The starting design is a 112-residue nanobody modelled against a C1q-related factor-like protein from Ovalentaria incertae sedis. Every structure and effect described here is a prediction, and none rests on a binding measurement.

Target: MNFYVAFFTLLFCGLTLAQYTNGTYESEDSQAQSCHPDMCQLMKDFDVMKENQEDMKTRLKNCENHMLKLKKVAPRVVFSAKTNASAAIGPYNKDTILVYGKVITNMGNAYNPDTGIFTAPVTGTYYFTFFYHAGGEQWSHLSLIKNSEIILDSSDHRTADDEADNGGNAVFLQLQRGDLVFVRLRASTHVWGEGYGTSFSGFLLDYD

Starting design: EVQLVESGGGLVQAGGSLRLSCVASGINPSLFAGAWYRQPPGNERDWVATIIDDILNYADSVKGRFTVSRDNAKNTLYLQMNSLEPEDTATYYCWDHWSDIWGQGTLVTVSS

In silico complex, binder last:
Amino acid sequence: MNFYVAFFTLLFCGLTLAQYTNGTYESEDSQAQSCHPDMCQLMKDFDVMKENQEDMKTRLKNCENHMLKLKKVAPRVVFSAKTNASAAIGPYNKDTILVYGKVITNMGNAYNPDTGIFTAPVTGTYYFTFFYHAGGEQWSHLSLIKNSEIILDSSDHRTADDEADNGGNAVFLQLQRGDLVFVRLRASTHVWGEGYGTSFSGFLLDYD
Amino acid sequence: EVQLVESGGGLVQAGGSLRLSCVASGINPSLFAGAWYRQPPGNERDWVATIIDDILNYADSVKGRFTVSRDNAKNTLYLQMNSLEPEDTATYYCWDHWSDIWGQGTLVTVSS
């Protein structure tokens, strides 16, 4: 039941007001200035209705303009990507940018699947998640990096029983246009790629 | 404004090595988020390597053979290319991710 407020708002903005204004009597001007008490009250009531109609027209126009801003001006920036088909990624002898080369979605083209780097196309608040599958006998250590700053870590240590785990993290993050966000694989650690849900996703929640 | 100048290209036999340099100049030059691309003759520009701060990665075709590095004191980005193959023949470009500025390129030719 998700048509409650949003659906009612659309009906209020469009259909209900149109039915109310579909009468032709509103185009007729009353010219009588001296009137019987009953007719004076009707003319007052008509004036109030005209004022309400104008107020409703203004609110409808503002609502329509806000909807157009939400649809046309707000950039769509959404990506999800997973690693290419590979059983394991790493270990490497240096910290490495983890490239999620298989694009699921990349609206706005802010994620580069060659380099693994997301670049904020506008200043605003963004949401990011990353997930990984860790092999039981080697450590996994991923970090979400903004430019040079570590924003989040997630790690999984070795287990003696060779048990594998999933991990990840998520954050809302204020970015300036041009800020870089990417996932670092720590030197000497690994993640599993193929079929194990190692992914990176994000979207623009609200722009400034 | 930042300007990028690549150097170190040339002719080399297959199996050989070259080191490319990209020097950044101008006001507050930086190669903090630098990359190498290459354009083989008659083809489009391909990504080769990226380094952000000291975190890096490479295209699969060059992994293990090429090394990207940066010297902040000299504002210079390097690409060490080892075990070169004829398929590595291209004009190599330095790119600064922050300014979106490209160098003019340096030609590498690998003979068989």
């Amino acid at each position: 039941m998700n048509f409650y407020v949003a659906f009612f708002t659309l009906l209020f903005c469009g259909l209900t007001l149109a039915q109310y204004t579909n009468g032709t009597y509103e185009s007729e001007d009353s010219q009588a200035q001296s009137c019987h008490p009953d007719m004076c009250q009707l003319m007052k009531d008509f004036d109030v209705m005209k004022e309400n109609q104008e107020d409703m027209k203004t609110r409808l126009k503002n609502c329509e303009n806000h909807m157009l801003k939400l649809k046309k001006v707000a950039p769509r920036v959404v990506f999800s990507a997973k690693t290419n088909a590979s059983a394991a990624i790493g270990p490497y002898n240096k910290d490495t940018i983890l490239v999620y080369g298989k694009v699921i979605t990349n609206m706005g083209n802010a994620y580069n699947p060659d380099t693994g780097i997301f670049t904020a196309p506008v200043t605003g608040t963004y949401y990011f998640t990353f997930f990984y599958h860790a092999g039981g006998e080697q450590w996994s250590h991923l970090s979400l990096i903004k430019n040079s700053e570590i924003i989040l870590d997630s790690s999984d240590h070795r287990t003696a029983d060779d048990e594998a785990d999933n991990g990840g993290n998520a954050v809302f993050l204020q970015l300036q246009r041009g800020d870089l966000v990417f996932v670092r694989l720590r030197a000497s650690t690994h993640v599993w790629g193929e079929g194990y849900g190692t992914s990176f996703s994000g979207f623009l929640l609200d722009y400034d | 404004e930042v300007q990028l100048v690549e150097s170190g290209g040339g002719l080399v036999q297959a199996g050989g090595s070259l080191r490319l340099s990209c020097v950044a100049s101008g006001i507050n030059p930086s190669l903090f988020a630098g990359a190498w691309y290459r354009q083989p003759p008659g083809n489009e520009r391909d990504w080769v390597a990226t380094i952000i701060d000291d975190i890096l990665n490479y295209a699969d075709s060059v992994k293990g053979r090429f090394t990207v590095s940066r010297d902040n004191a000299k504002n210079t980005l390097y690409l060490q290319m080892n075990s070169l193959e004829p398929e590595d023949t291209a004009t190599y470009y330095c790119w600064d991710h922050w300014s979106d500025i490209w160098g003019q390129g340096t030609l590498v030719t690998v003979s068989s």

Numbering runs sequentially along each chain, not by an antibody scheme. The binder's CDR2 covers a largely hydrophobic patch: Ile52 rests on target Ile97, Ile117, Leu180 and Phe182, Ile55 lies against target Thr96, Ile97, Phe182 and Arg184, and Asn57 hydrogen-bonds to the backbone of target Ile97. In CDR3, His97 and Trp98 meet target Leu180 and Gly178, respectively. CDR1's Phe32 touches target Asn147 and Ser148, and framework Trp47 touches target Asp114 and Thr115.

## Mutant 1

Problem: What do F32Y and I55T do to the starting design?

Solution: The modelled interface deteriorates sharply, leaving no reliable pose. Tyrosine adds a hydroxyl beside target Asn147 and Ser148, while threonine offers less hydrophobic surface to target Ile97 and Phe182. Poorer packing is plausible, but the two effects cannot be separated.

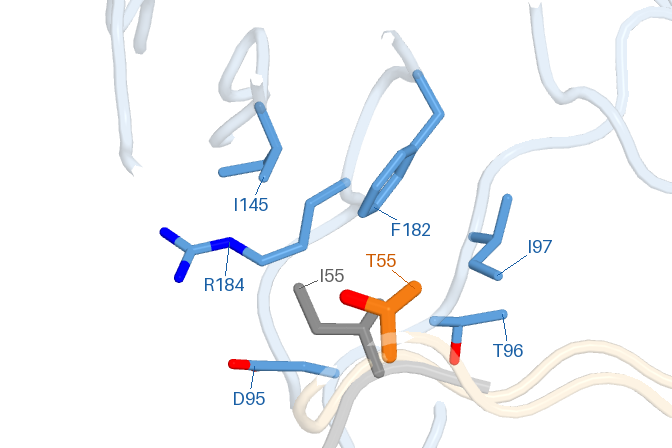
I55T overlaid on the earlier pose, with the old side chain gray, the new one orange, and target residues including Ile97 and Phe182 blue. In every panel, a dashed line is a polar contact in that particular model; the text follows the consensus of the predictions, so the two can differ.

## Mutant 2

Problem: How does CDR2 respond to T50M and N57S?

Solution: Predicted affinity decreases greatly. Thr50 only grazes target Ile97, Thr115 and Ile117, but the longer methionine may crowd them. Serine shortens the side chain that reaches the target backbone. With no dependable pose, the cause stays uncertain.

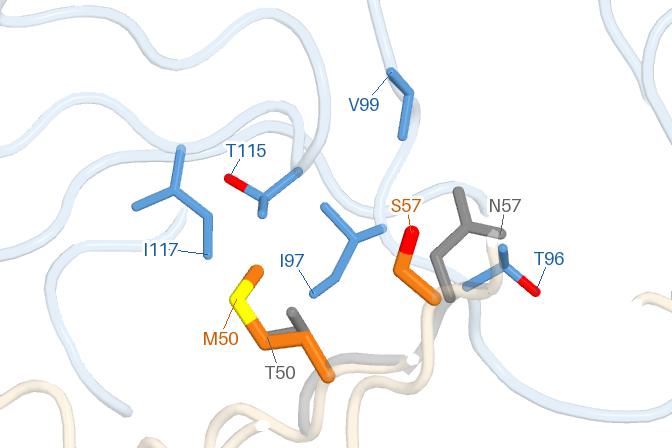
T50M and N57S on the earlier pose, near target Ile97, Thr115 and Ile117.

## Mutant 3

Problem: What follows from I52T, I55Q and H97Y?

Solution: The trio is predicted to be very harmful, and its placement is unresolved. Both isoleucines over target Ile97 and Phe182 become polar, which probably suits that greasy surface poorly. Tyrosine also brings a larger ring beside target Leu180.

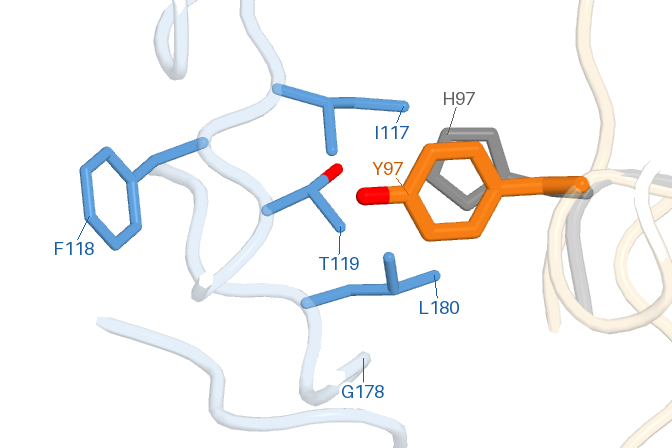
H97Y on the earlier pose, near target Ile117, Thr119 and Leu180.

## Mutant 4

Problem: What is the effect of D54N with N57M?

Solution: They are predicted to weaken binding severely. Asp54 in CDR2 has no stable target partner, and methionine cannot reproduce Asn57's hydrogen bond to target Ile97. No trustworthy pose shows whether the lost charge, lost bond or added bulk matters.

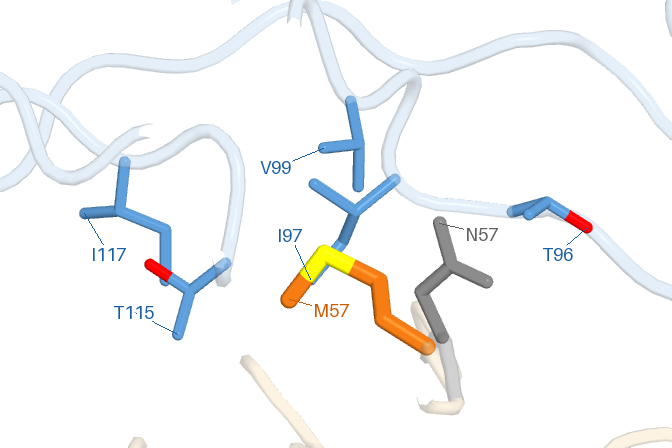
N57M on the earlier pose, near target Thr96, Ile97 and Val99.

## Mutant 5

Problem: How do F32I, I55T and L56M fare together?

Solution: Predicted affinity decreases steeply, and no clear pose emerges. The ring against target Asn147 and Ser148 is gone, and threonine again may cover target Phe182 poorly. Leu56 only brushes target Asp95 and Thr96, so its part is unclear.

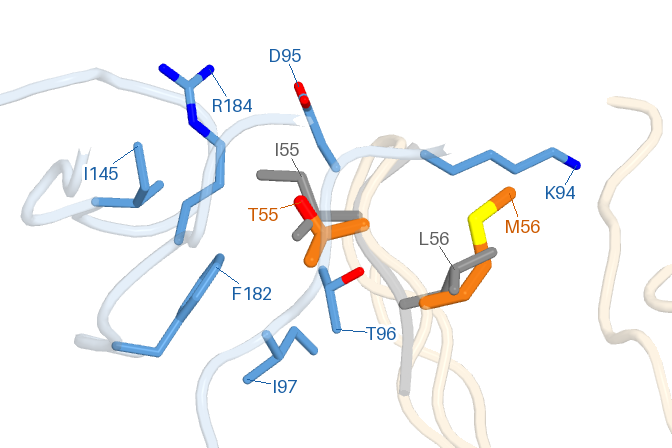
I55T and L56M on the earlier pose, near target Asp95, Thr96 and Phe182.

## Mutant 6

Problem: What happens with F32Y, D53E and N57P?

Solution: The modelled interface deteriorates greatly and loses its defined pose. Glutamate lengthens an acid that skims target Ser148. Proline removes the amide bonded to target Ile97 and restricts the binder's backbone, possibly distorting CDR2.

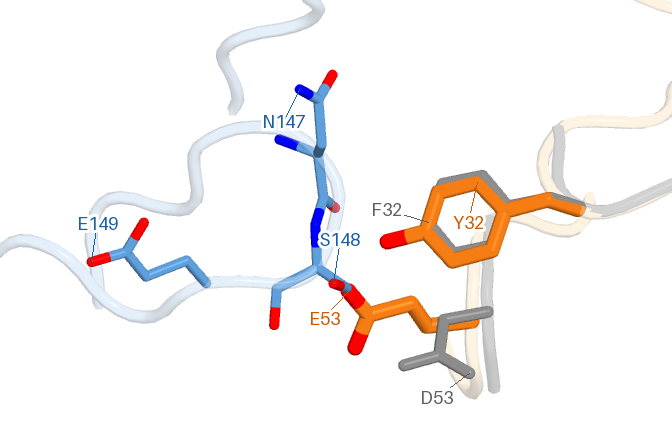
F32Y and D53E on the earlier pose, near target Asn147, Ser148 and Glu149.

## Mutant 7

Problem: What about F32H, D53S and N57I at the same positions?

Solution: This set is also predicted to be very harmful. Smaller side chains face target Ser148, and branched, nonpolar isoleucine replaces the amide at the target backbone. The new contacts are too uncertain to single out a cause.

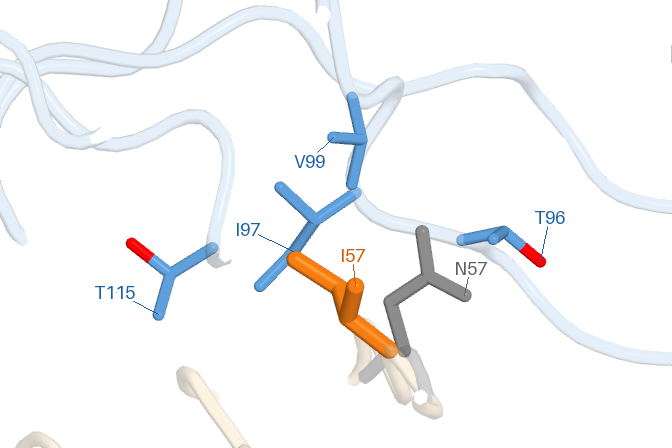
N57I on the earlier pose, near target Thr96, Ile97 and Val99.

## Mutant 8

Problem: How do T50A and L56R affect the design?

Solution: Predicted affinity decreases by a wide margin, with no settled pose. Alanine trims a side chain near target Thr115, and arginine adds charge near target Asp95. Both original residues touch the target only lightly, so the contacts do not explain so large a loss.

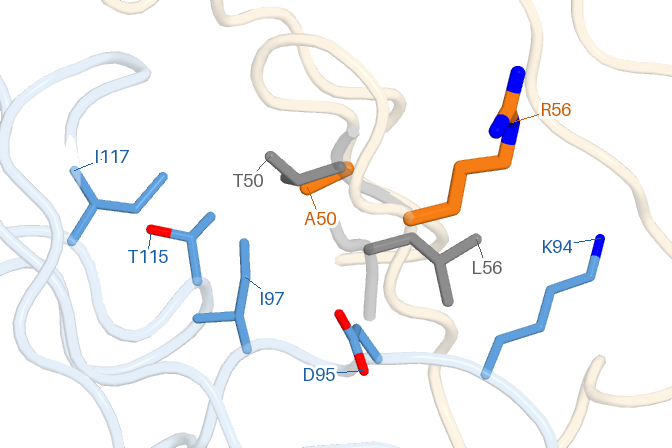
T50A and L56R with target Lys94, Asp95, Ile97 and Thr115.

## Mutant 9

Problem: What comes of L56Y, H97N and W98Y?

Solution: Together they are predicted to weaken binding greatly. Both CDR3 side chains shrink, perhaps withdrawing from target Leu180 and Gly178, while a ring arrives near target Asp95. The mutant cannot be placed reliably enough to check this.

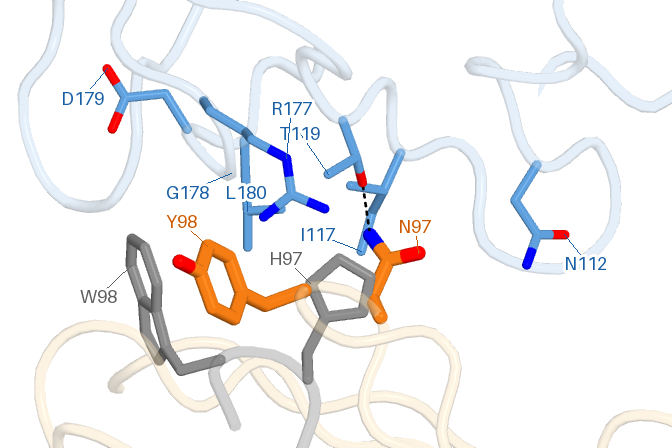
H97N and W98Y with target Thr119, Gly178 and Leu180.

## Mutant 10

Problem: What happens when I52L accompanies H97Q?

Solution: The modelled interface improves greatly, and this mutant becomes the working design. Leu52 keeps isoleucine's hydrophobic partners. Gln97 leaves target Leu180, lies against Ile117, and hydrogen-bonds to Thr115, Thr119 and the Ile117 backbone. Its flexible amide can both donate and accept hydrogen bonds, which may explain the gain, though neither mutation is tested alone.

Elsewhere, binder Asp53 gains a hydrogen bond to target Ser148, and binder Trp95 and Trp98 reach target Asn112 and Leu180, respectively. Binder Phe32 parts from target Ser148, as binder Trp47 does from target Thr115.

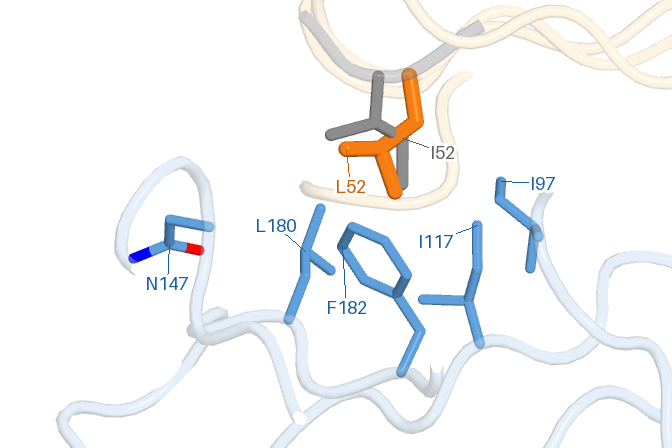
I52L with target Ile97, Ile117, Leu180 and Phe182.

## Mutant 11

Problem: How does the working design take F32L, D53H and I55F?

Solution: Predicted affinity increases, and all three mutations are carried forward. Phe55 keeps isoleucine's partners and adds target Asp95, suggesting that a broad ring covers this surface better. His53 rests against target Ser148, trading aspartate's hydrogen bond there for one to the Asn147 backbone. These gains seem to outweigh the losses: Leu32 lacks phenylalanine's contacts with target Asn147 and Leu180, and binder Asn57 loses packing against target Ile97.

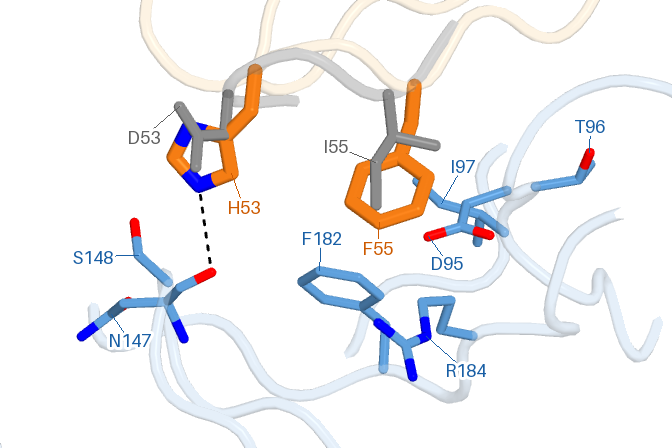
I55F and D53H with target Asp95, Asn147, Ser148 and Phe182.

## Mutant 12

Problem: What do A33D, L52M and W98D bring?

Solution: They are predicted to be very harmful, leaving no credible pose. Ala33 in CDR1 and Trp98 both border target Leu180, where short, charged aspartates would probably be costly to bury. Trp98's hydrogen bond to the target Gly178 backbone is also at risk, and methionine reshapes the contact with the hydrophobic patch.

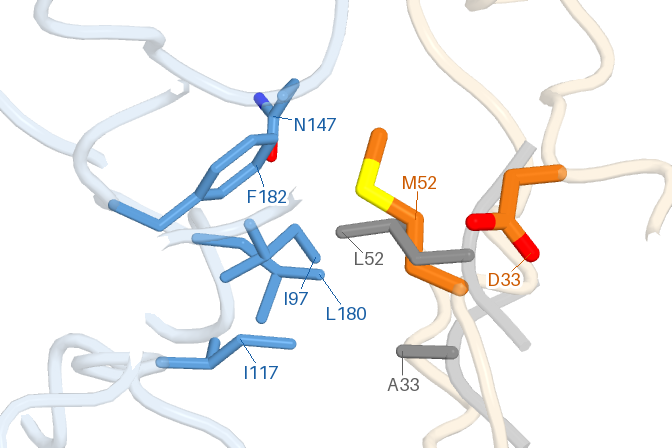
L52M and A33D with target Ile97, Leu180 and Phe182.

## Mutant 13

Problem: What does W98R do alone?

Solution: It is predicted to strengthen binding and joins the working design. Arg98 preserves tryptophan's packing against target Gly178 and Leu180 and the hydrogen bond to the Gly178 backbone, then adds a bond to target Asn147. Its long carbon chain apparently stands in for the ring while its charged tip reaches another polar partner.

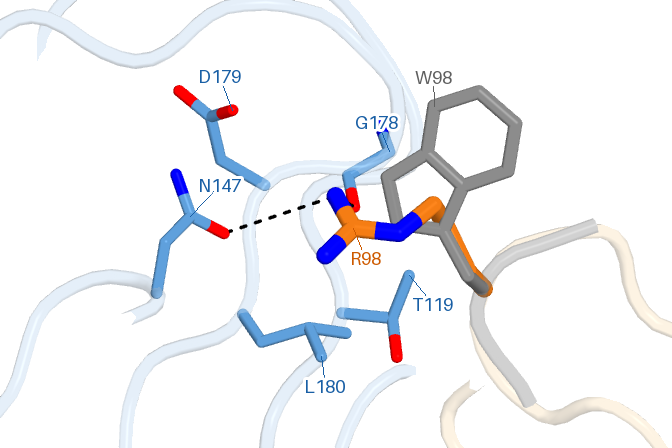
W98R with target Asn147, Gly178 and Leu180.

## Mutant 14

Problem: Where do A35E, L52F and H53N lead?

Solution: The modelled interface deteriorates severely, and the pose becomes uncertain. Glutamate adds bulk and charge where CDR1's Ala35 grazes target Thr115. Phenylalanine may overfill leucine's place among target Ile97, Leu180 and Phe182, and asparagine may miss histidine's bond to target Asn147.

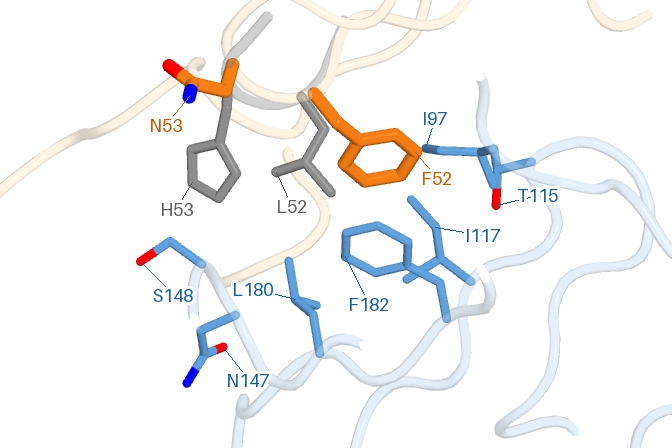
L52F and H53N on the earlier pose, near target Ile97, Asn147 and Phe182.

## Mutant 15

Problem: What does N57T do by itself?

Solution: It is predicted to be harmless but brings no clear gain, so the working design keeps Asn57. Threonine loses the hydrogen bond to the target Ile97 backbone and only brushes target Thr96 and Ile97. That bond therefore looks dispensable here, and its loss alone may not explain the earlier mutants at this position.

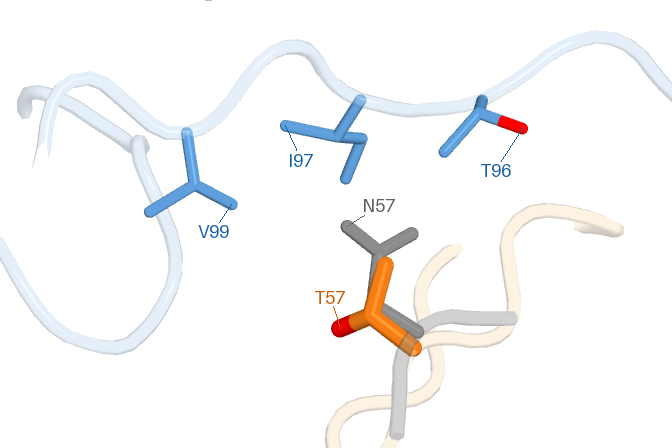
N57T with target Thr96, Ile97 and Val99.

## What the target wants

The best design carries F32L, I52L, D53H, I55F, H97Q and W98R, and its modelled interface is confidently placed and much improved over the start.

Final design: EVQLVESGGGLVQAGGSLRLSCVASGINPSLLAGAWYRQPPGNERDWVATILHDFLNYADSVKGRFTVSRDNAKNTLYLQMNSLEPEDTATYYCWDQRSDIWGQGTLVTVSS

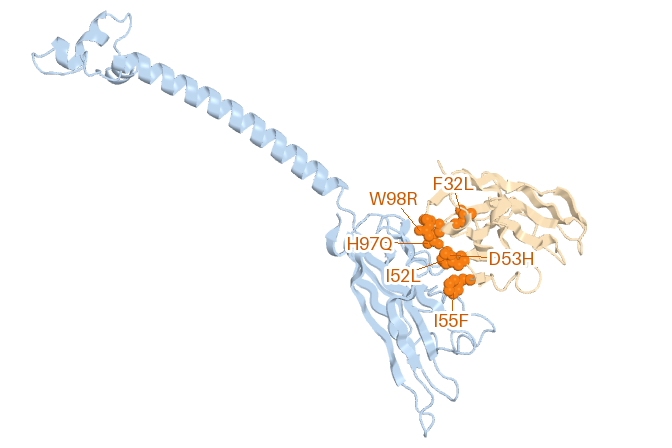
The final complex, with the target pale blue, the binder pale orange and the mutated side chains as orange spheres.

The predictions favor hydrophobic cover for target Ile97 and Phe182, supplied by an aliphatic Leu52 and an aromatic Phe55. Around it they favor side chains that reach hydrogen-bonding partners: Gln97 for target Thr115, Thr119 and the Ile117 backbone, His53 for the target Asn147 backbone, and Arg98 for target Asn147 and Gly178. Only arginine's benefit is isolated by a single mutation. Binder Tyr37, Trp47, Thr50 and Trp95 complete the interface along target Asn112, Asp114 and Thr115.

The predictions disfavor combinations that put polar residues at binder positions 52 and 55, acids near target Leu180, or extra bulk at binder positions 35, 50 and 52. These cautions are tentative, because each comes from mutants with several changes.